The target is a proteinase inhibitor I42 chagasin domain-containing protein from unclassified Theionarchaea.

Target sequence: MSKINVKTKKEFTISLDASPTTGYTWEARFDETMLQLKEKMFEPHSSAIGGGGIETFTFIPAREGETDIIMHYKRPWEEKVVEEKKFQIFITE

Starting minibinder sequence: DVFSLGFLSKAMLKQMAKIVDREEKRYENSKKGKQISEVAENLREYIKAMYEGRVKKSAISSFSIAFQLFMELVKNQ

Here is the predicted structure of the unmutated complex.
């Protein structure tokens, strides 16, 4: 589990490897009272053979406290999660 | 990017499905035809899921990226 220390109202990002042409994409699960997901972006690797790159999620913490972000790598039309990553977020003022 | 707005109508999804089918058929015998067909199949399932309301809003932006990459793949044939 990765740990992230952030301040309220200060943007932070989570970046993960992805290959969107396979249909797999990361989905973020989080407490919307603690965090706002502002943006999800994709940047291809410079050598983009096979269409791989980085998916970057930008979050804005709404209030101080502790919360988790759970990232699931799955095809949106399938139930199976093939990879999971957990981030523990510590938010201070 | 228009697709980053996170909105796609059912009419737009139908048109995108037609584009996917057309491009797959156009390049079926090309060197990368198998790769194009595999990506096309994934896009059809994605479009179906969006059309039926079975995906989260954040997955719409990921679809836009996947569709753009498909169009780049076929353009480079």
């Amino acid at each position: 589990m990765s740990k992230i220390n952030v301040k309220t109202k200060k943007e932070f990002t989570i970046s993960l490897d992805a290959s969107p042409t396979t249909g797999y994409t990361w989905e973020a699960r989080f407490d919307e009272t603690m965090l706002q997901l502002k943006e999800k972006m994709f940047e291809p690797h410079s050598s983009a053979i096979g269409g791989g790159g980085i998916e970057t999620f930008t979050f804005i913490p709404a209030r101080e406290g502790e919360t988790d972000i759970i990232m699931h790598y799955k095809r949106p039309w399938e139930e199976k999660v093939v990879e999971e990553k957990k981030f523990q977020i510590f938010i201070t003022e | 990017d228009v697709f980053s707005l996170g909105f796609l109508s059912k009419a737009m999804l139908k048109q995108m499905a037609k584009i996917v089918d057309r491009e797959e058929k156009r390049y079926e015998n090309s060197k990368k035809g198998k790769q194009i067909s595999e990506v096309a199949e994934n896009l059809r399932e994605y479009i179906k899921a969006m059309y039926e309301g079975r995906v989260k809003k954040s997955a719409i932006s990921s679809f836009s990226i996947a569709f753009q990459l498909f169009m780049e793949l076929v353009k480079n044939q």

Every structure and every effect on binding described here comes from computation, not from experiment.

The first round makes three mutations in the binder: E to V at position 45, S to R at position 62 and L to M at position 69. In helix 2, E45 rests against target W77. In helix 3, S62 hydrogen bonds to target T25 and K40, while L69 lies against target P20, T21 and F42. The resulting complex is predicted to be far looser than with the starting design, which stays as the current lead. The variant cannot be placed reliably on the target, so contacts offer no explanation. A long arginine may fit poorly where serine sat beside a lysine, but any of the three mutations could be responsible.

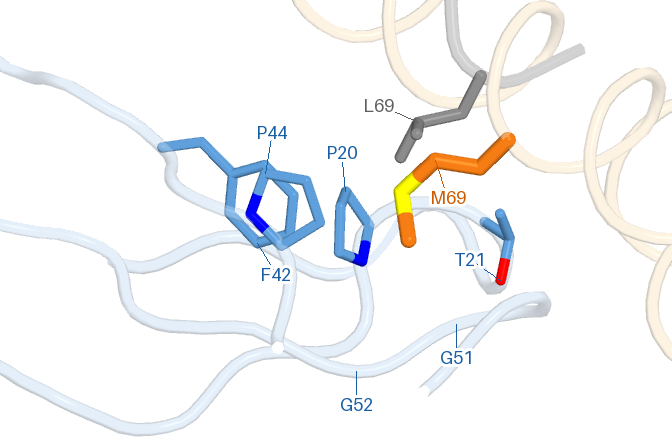
L to M at position 69 near target P20, T21 and F42, with the old side chain in gray, the new one in orange and target residues in blue. These views use one predicted model apiece and draw its polar contacts as dashes; some don't hold up in repeat predictions, and the text doesn't count them.

Round two tries E to Q at position 45, where the glutamate leans on target W77. Predicted affinity improves, and this variant becomes the current lead. Q45 touches the same tryptophan. Glutamine has nearly the shape of glutamate without its charge, so a neutral amide is probably easier to accommodate beside the aromatic ring.

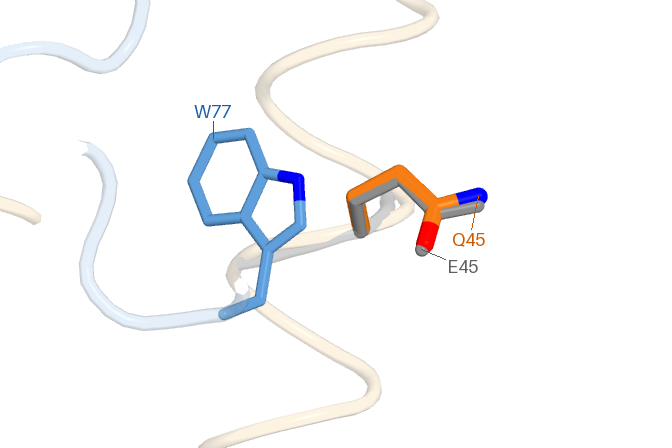
E to Q at position 45, beside target W77.

Round three changes Y to F at position 46, a helix 2 site that sits against target P76 and W77. Relative to the current lead, the variant is expected to bind about the same, and it is not kept. F46 retains both partners, and binder V55 gains a contact with target W77. The tyrosine hydroxyl appears to add little in this setting.

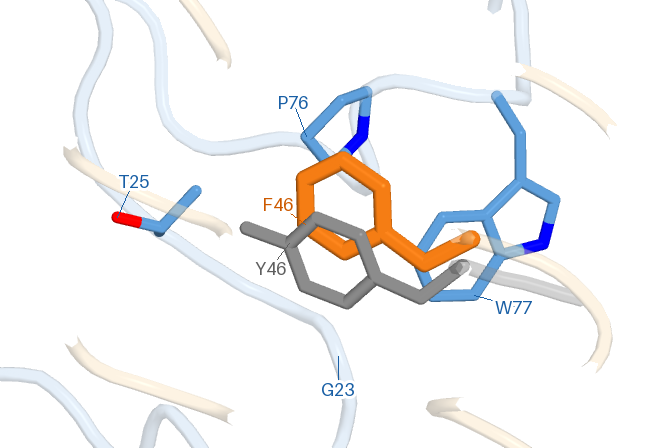
Y to F at position 46, with target G23, T25, P76 and W77.

Round four pairs F to Y at position 3, in a loop, with L to I at position 73, in helix 3. Neither original residue touches the target consistently. Computed affinity increases over the current lead, and both mutations are carried forward. Y3 only grazes target K40, M41 and F42, whereas I73 settles against the target loop at I49 and G50. Elsewhere, the backbone of binder S58 gains a hydrogen bond to target K40, while binder L69 loses touch with target F42. Isoleucine branches closer to the backbone than leucine and may present a better surface to the loop, though its effect is not isolated.

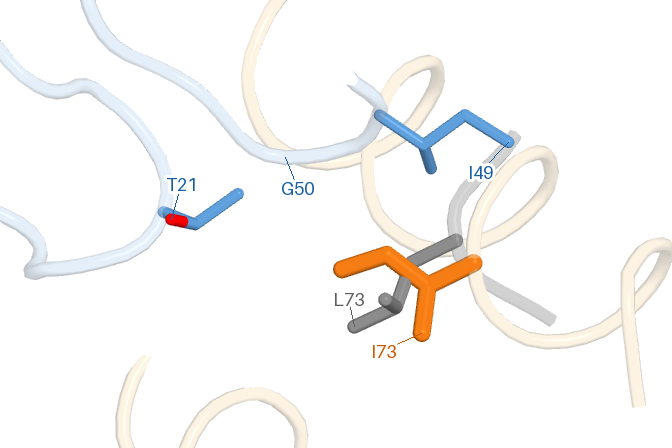
L to I at position 73, with target T21, I49 and G50.

Round five introduces N to M at position 42 and A to M at position 66. N42, in helix 2, hydrogen bonds to target R75 and the backbone of target T21 and T22, and also touches W77. A66, in helix 3, meets target P20. It would seem from the prediction that the pair leaves affinity lower, so neither is kept. M66 reaches target G23 as well as P20, but M42 merely rests against target T22 and W77, and the binder shifts. Losing the amide's hydrogen bonds is a plausible cost, although the bulk of M66 may also matter.

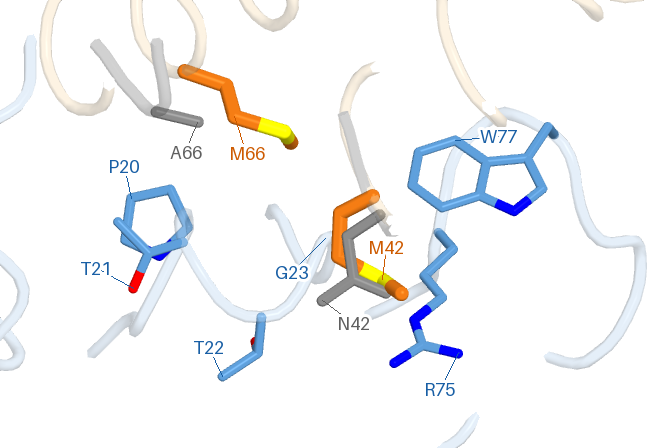
N to M at position 42 and A to M at position 66, with target P20 through G23, R75 and W77.

Round six makes L to R at position 5, a loop site with no lasting target contact, and N to S at position 76, where helix 3 meets target I49. Predicted binding is higher, and both mutations join the current lead. R5 still has no stable partner on the target, and S76 only brushes target I49. The contacts do not explain this gain.

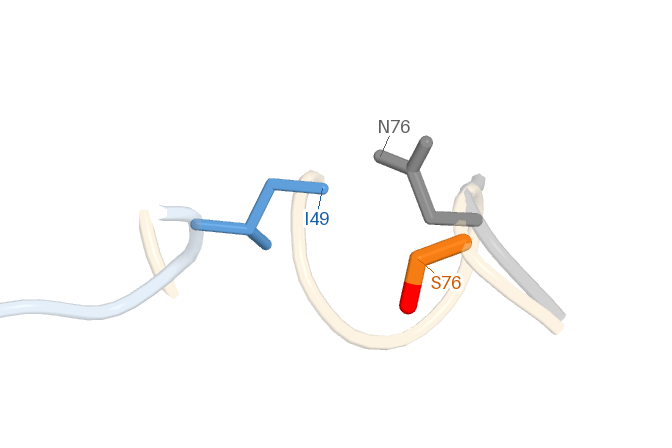
N to S at position 76, near target I49.

Round seven combines Y to F at position 46, I to T at position 65 and A to I at position 66. Y46 now touches target G23, P76 and W77. On helix 3, I65 contacts target P20 and F42, and A66 contacts P20. The complex is predicted to be far tighter than with the current lead, and all three mutations are adopted. F46 keeps target P76 and W77, T65 keeps the partners of I65, and I66 spans target P20 and G23. Binder K32 and Q35 gain hydrogen bonds to the backbone of target I49 and G50, respectively, while binder N42 gives up its bond to target R75. Since the mutation at position 46 was neutral alone, the helix 3 pair or the combination probably matters. Moving bulk from position 65 to 66 may seat the helix more snugly around the target's P20.

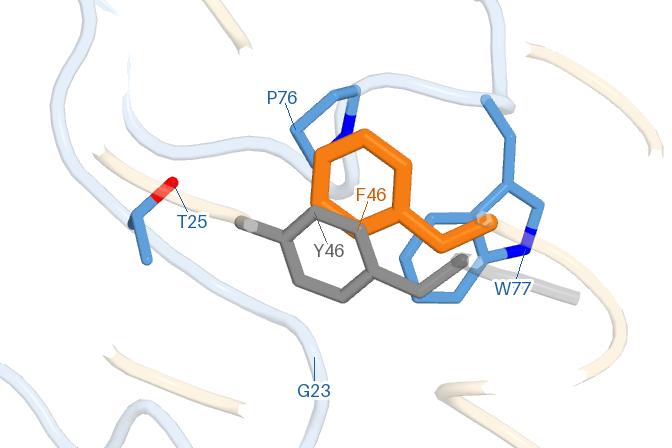
Y to F at position 46, shown among target G23, T25, P76 and W77.

Round eight shortens a side chain lying against target W77, with Q to N at position 45. Modelled affinity is essentially unaltered, so the current lead keeps Q45. N45 still reaches the tryptophan. Either neutral amide seems to serve, consistent with the idea that removing the charge was what helped in round two.

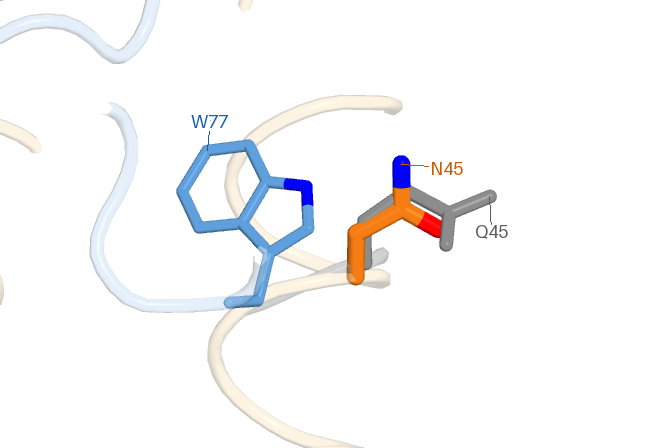
Q to N at position 45, beside target W77.

Round nine tests D to S at position 1 and S to V at position 62. D1 has no regular target contact, while S62 hydrogen bonds to T25 and K40 on the target's strands. The variant is predicted to bind worse than the current lead and is dropped. S1 likewise finds no partner. V62 touches target T25 but has no hydroxyl for hydrogen bonding, and binder A59, T65 and I66 lose their respective contacts with target P76, P20 and G23. This polar patch probably prefers a small polar residue, though position 62 is not tested alone.

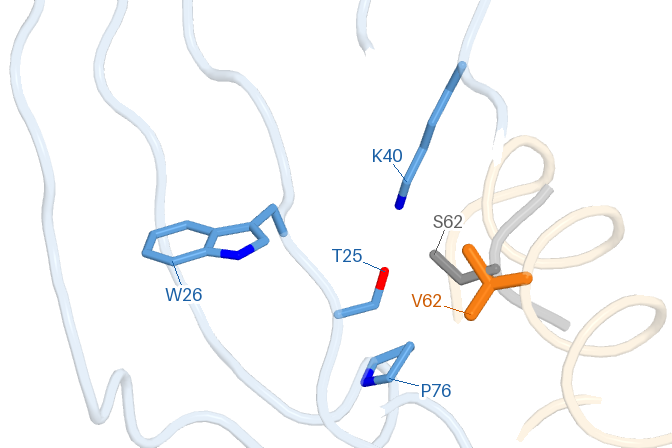
S to V at position 62, with target T25, W26, K40 and P76.

Round ten makes F to Y at position 46, A to L at position 49 and E to Q at position 72. In helix 2, F46 lies against target P76 and W77, and A49 against W77. E72, in helix 3, skims target I49. Predicted affinity decreases sharply, and the current lead stands. Y46 and Q72 keep the earlier contacts, and L49 extends to target P76. However, the binder shifts, K32 and Q35 lose their bonds to the target backbone, and binder V55 parts from target P76. Tyrosine was tolerated at position 46 before, so crowding by leucine is a reasonable but unproven explanation.

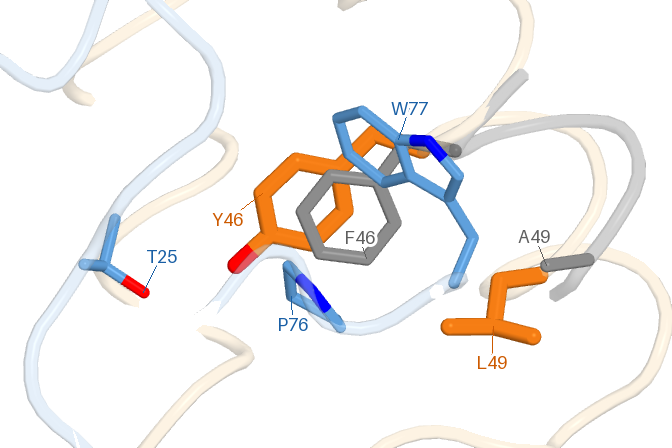
F to Y at position 46 and A to L at position 49, with target T25, P76 and W77.

Round eleven changes Q to F at position 45 and F to R at position 46. Both original residues touch target W77, and F46 also meets target P76. The pair would seem to leave computed affinity much lower and is discarded. No dependable bound arrangement emerges, so the reason is uncertain. Putting a charge where a phenyl ring met proline and tryptophan is plausibly costly.

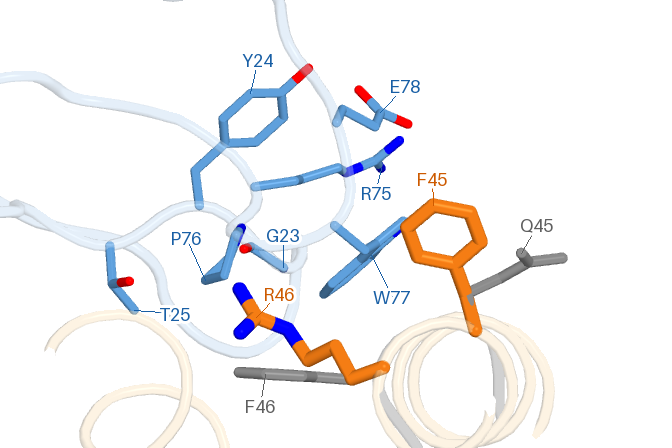
Q to F at position 45 and F to R at position 46, overlaid on the earlier design's pose near target G23 through T25 and R75 through E78.

Round twelve tries V to R at position 55, a binder loop residue nestled against target P76 and W77. Predicted binding is far lower, and valine stays. R55 makes no sustained contact with the target. Binder R54 gains a hydrogen bond to the backbone of target P76, but binder A59 loses that proline, K56 loses its salt bridge with target E27, and K32 loses its bond to target I49. A compact hydrophobic side chain appears to hold this loop against the target in a way that flexible, charged arginine cannot.

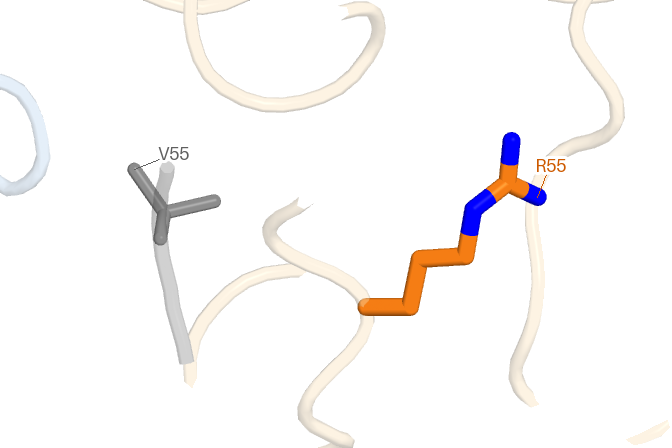
V to R at position 55, with the old binder overlaid on the new pose and no target residue near enough to draw.

Round thirteen combines F to V at position 46 with L to M at position 69. F46 covers target P76 and W77, while L69 covers target P20, T21 and F42. The complex is expected to be much looser than with the current lead, which is retained. V46 keeps both partners and M69 extends to target P44 and G50, but binder V55 and A59 lose their hold on the target loop carrying P76. Reaching more residues at one site evidently need not make up for what may be poorer packing at another.

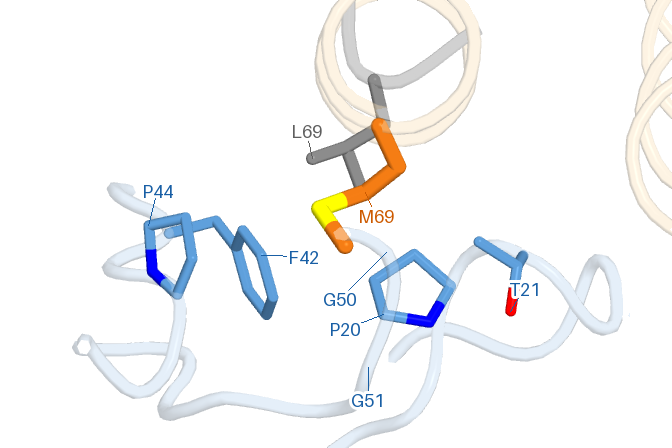
L to M at position 69, with target P20, T21, F42, P44, G50 and G51.

Round fourteen alters helix 2 with V to L at position 39, F to L at position 46 and A to G at position 49. V39 touches target T21, F46 touches target P76 and W77, and A49 touches that same tryptophan. Predicted affinity is severely compromised, and none of the mutations is kept. The leucines retain their predecessors' partners, but G49 loses contact. Binder K32, Q35 and N42 also lose hydrogen bonds to the backbone of target I49, G50 and T22, respectively. Removing both a ring and a methyl group probably leaves target W77 poorly enclosed, and glycine may also weaken the helix.

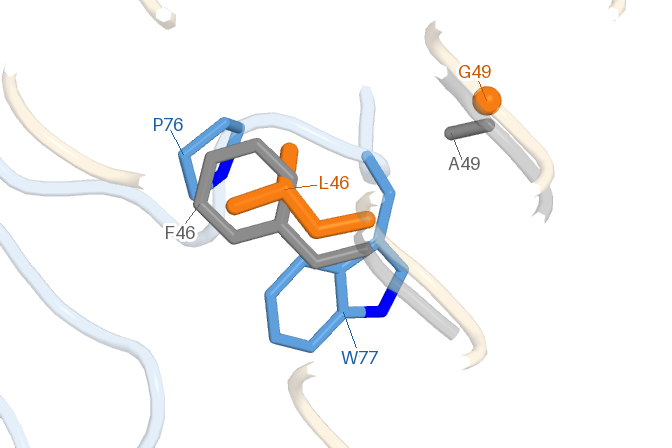
F to L at position 46 and A to G at position 49, with target P76 and W77.

Round fifteen makes N to W at position 42. The asparagine hydrogen bonds to the backbone of target T21 and T22 and lies against target G23 and W77. Relative to the current lead, the variant is predicted to bind far worse, so N42 remains. W42 spreads over target T22, G23, R75 and W77, and binder Q45 gains a hydrogen bond to target W77, but the bonds from position 42 to the backbone disappear. This single mutation suggests that added surface cannot replace a small amide matched to the loop's backbone, in agreement with round five.

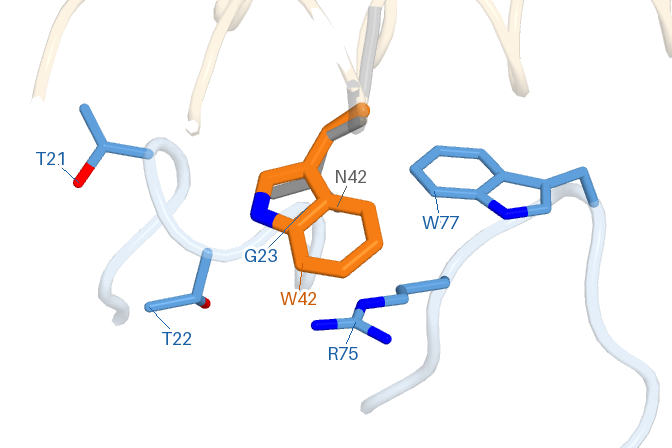
N to W at position 42, with target T21, T22, G23, R75 and W77.

Round sixteen tests I to V at position 66, where isoleucine contacts target P20 and G23. Computed affinity decreases, and the current lead keeps I66. V66 touches P20 but no longer G23, and binder K32 and Q35 lose their bonds to the target backbone. Isoleucine's extra carbon seems to supply useful reach, which supports a role for it in round seven.

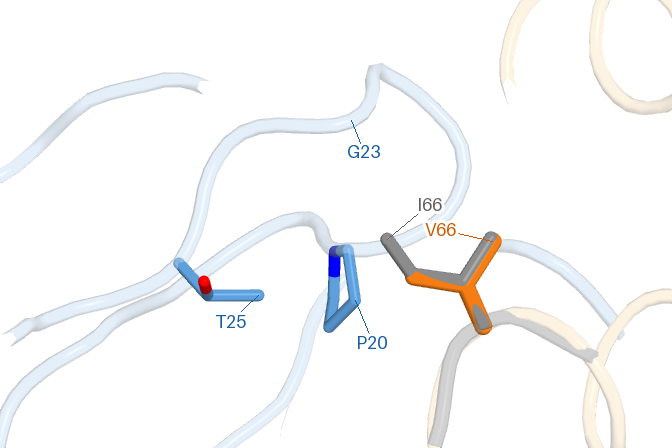
I to V at position 66, with target P20, G23 and T25.

Round seventeen pairs N to V at position 42 with E to L at position 72. N42 bonds to the backbone of target T21 and T22, whereas E72 has only glancing contact with target I49. The prediction suggests that the pair leaves affinity much lower, and it is set aside. The bound position is too uncertain for contacts to be read. Valine's inability to replace the amide's hydrogen bonds would fit the other results at position 42, though L72 may contribute.

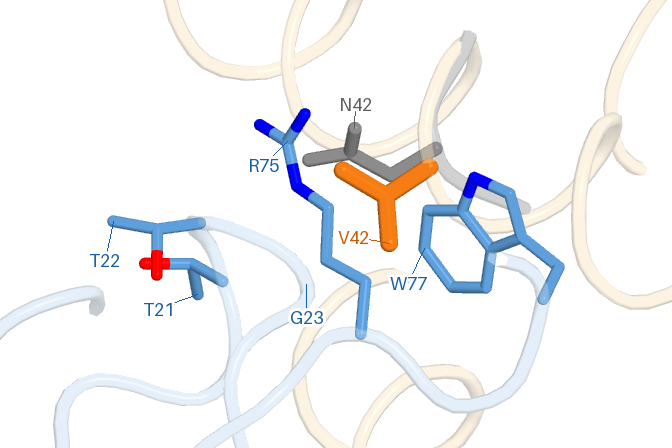
N to V at position 42, overlaid on the earlier design's pose with target T21, T22, G23, R75 and W77.

Round eighteen introduces K to I at position 32, Q to V at position 45 and F to L at position 46. From a binder loop, K32 hydrogen bonds to the backbone of target I49. Q45 meets target W77, and F46 meets target P76 and W77. Modelled binding is far lower, and the current lead is unchanged. I32 touches target I49 without the hydrogen bond, while V45 and L46 keep the earlier partners. Binder Q35 and I73 lose target G50, and binder A49 loses target W77. The missing bond and the missing aromatic ring may both count, but their effects cannot be separated here.

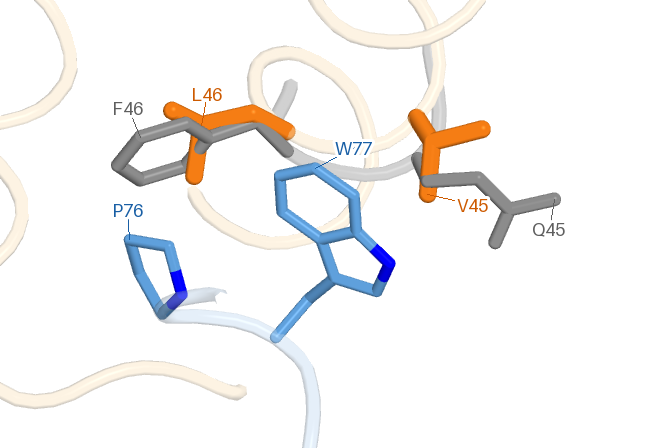
Q to V at position 45 and F to L at position 46, with target P76 and W77.

Round nineteen makes F to V at position 46 alone, replacing the ring that lies on target P76 and W77. The complex is predicted to be far looser than with the current lead, so F46 stays. V46 still touches both residues, and binder S58 gains a hydrogen bond to target E27. Yet binder V55 loses target P76, and K32 and Q35 lose their bonds to the target backbone. This mutation could by itself account for round thirteen. A broad aromatic ring probably supports the seating of the whole binder in a way that valine cannot.

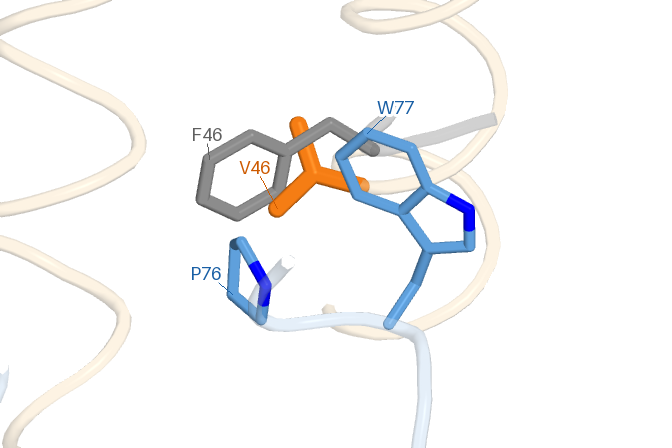
F to V at position 46, with target P76 and W77.

The best design overall is the lead from round seven, which has a confidently modelled interface and is predicted to bind far better than the start. It carries F to Y at position 3, L to R at position 5, E to Q at position 45, Y to F at position 46, I to T at position 65, A to I at position 66, L to I at position 73 and N to S at position 76.

Final sequence: DVYSRGFLSKAMLKQMAKIVDREEKRYENSKKGKQISEVAENLRQFIKAMYEGRVKKSAISSFSTIFQLFMEIVKSQ

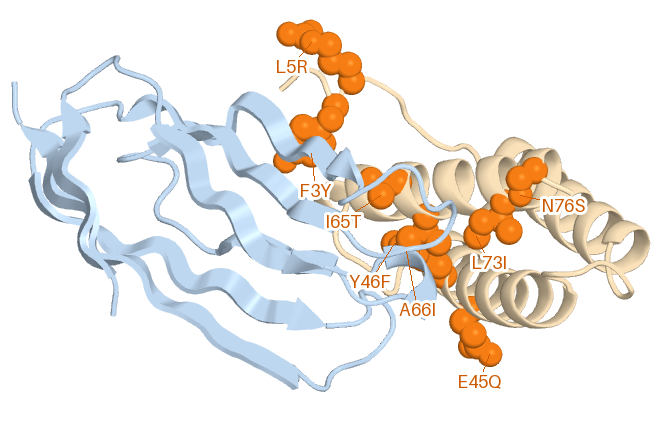
The whole final complex, with the target in pale blue, the binder in pale orange and side chains that differ from the start as orange spheres.

The predictions favor a binder that fits closely around target P76 and W77, using an aromatic ring at position 46, a compact hydrophobic valine at 55, a neutral amide at 45 and probably a small alanine at 49. Along the target loop from P20 to G23, they favor asparagine at binder position 42 for hydrogen bonds to the backbone and isoleucine at 66 for reach, with binder V39, T65 and L69 packing alongside. A small hydroxyl-bearing residue at position 62 appears to suit target T25 and K40. At target I49 and G50, the favored design packs with I73 and bonds to the backbone through K32 and Q35, although none of these three is tested alone.

The predictions disfavor trading the ring at position 46 for a smaller aliphatic group, placing arginine at 55, keeping a negative charge at 45 or shortening I66. They also argue against hydrophobic replacements for N42 and, less certainly, S62, even when the new side chain still touches the target.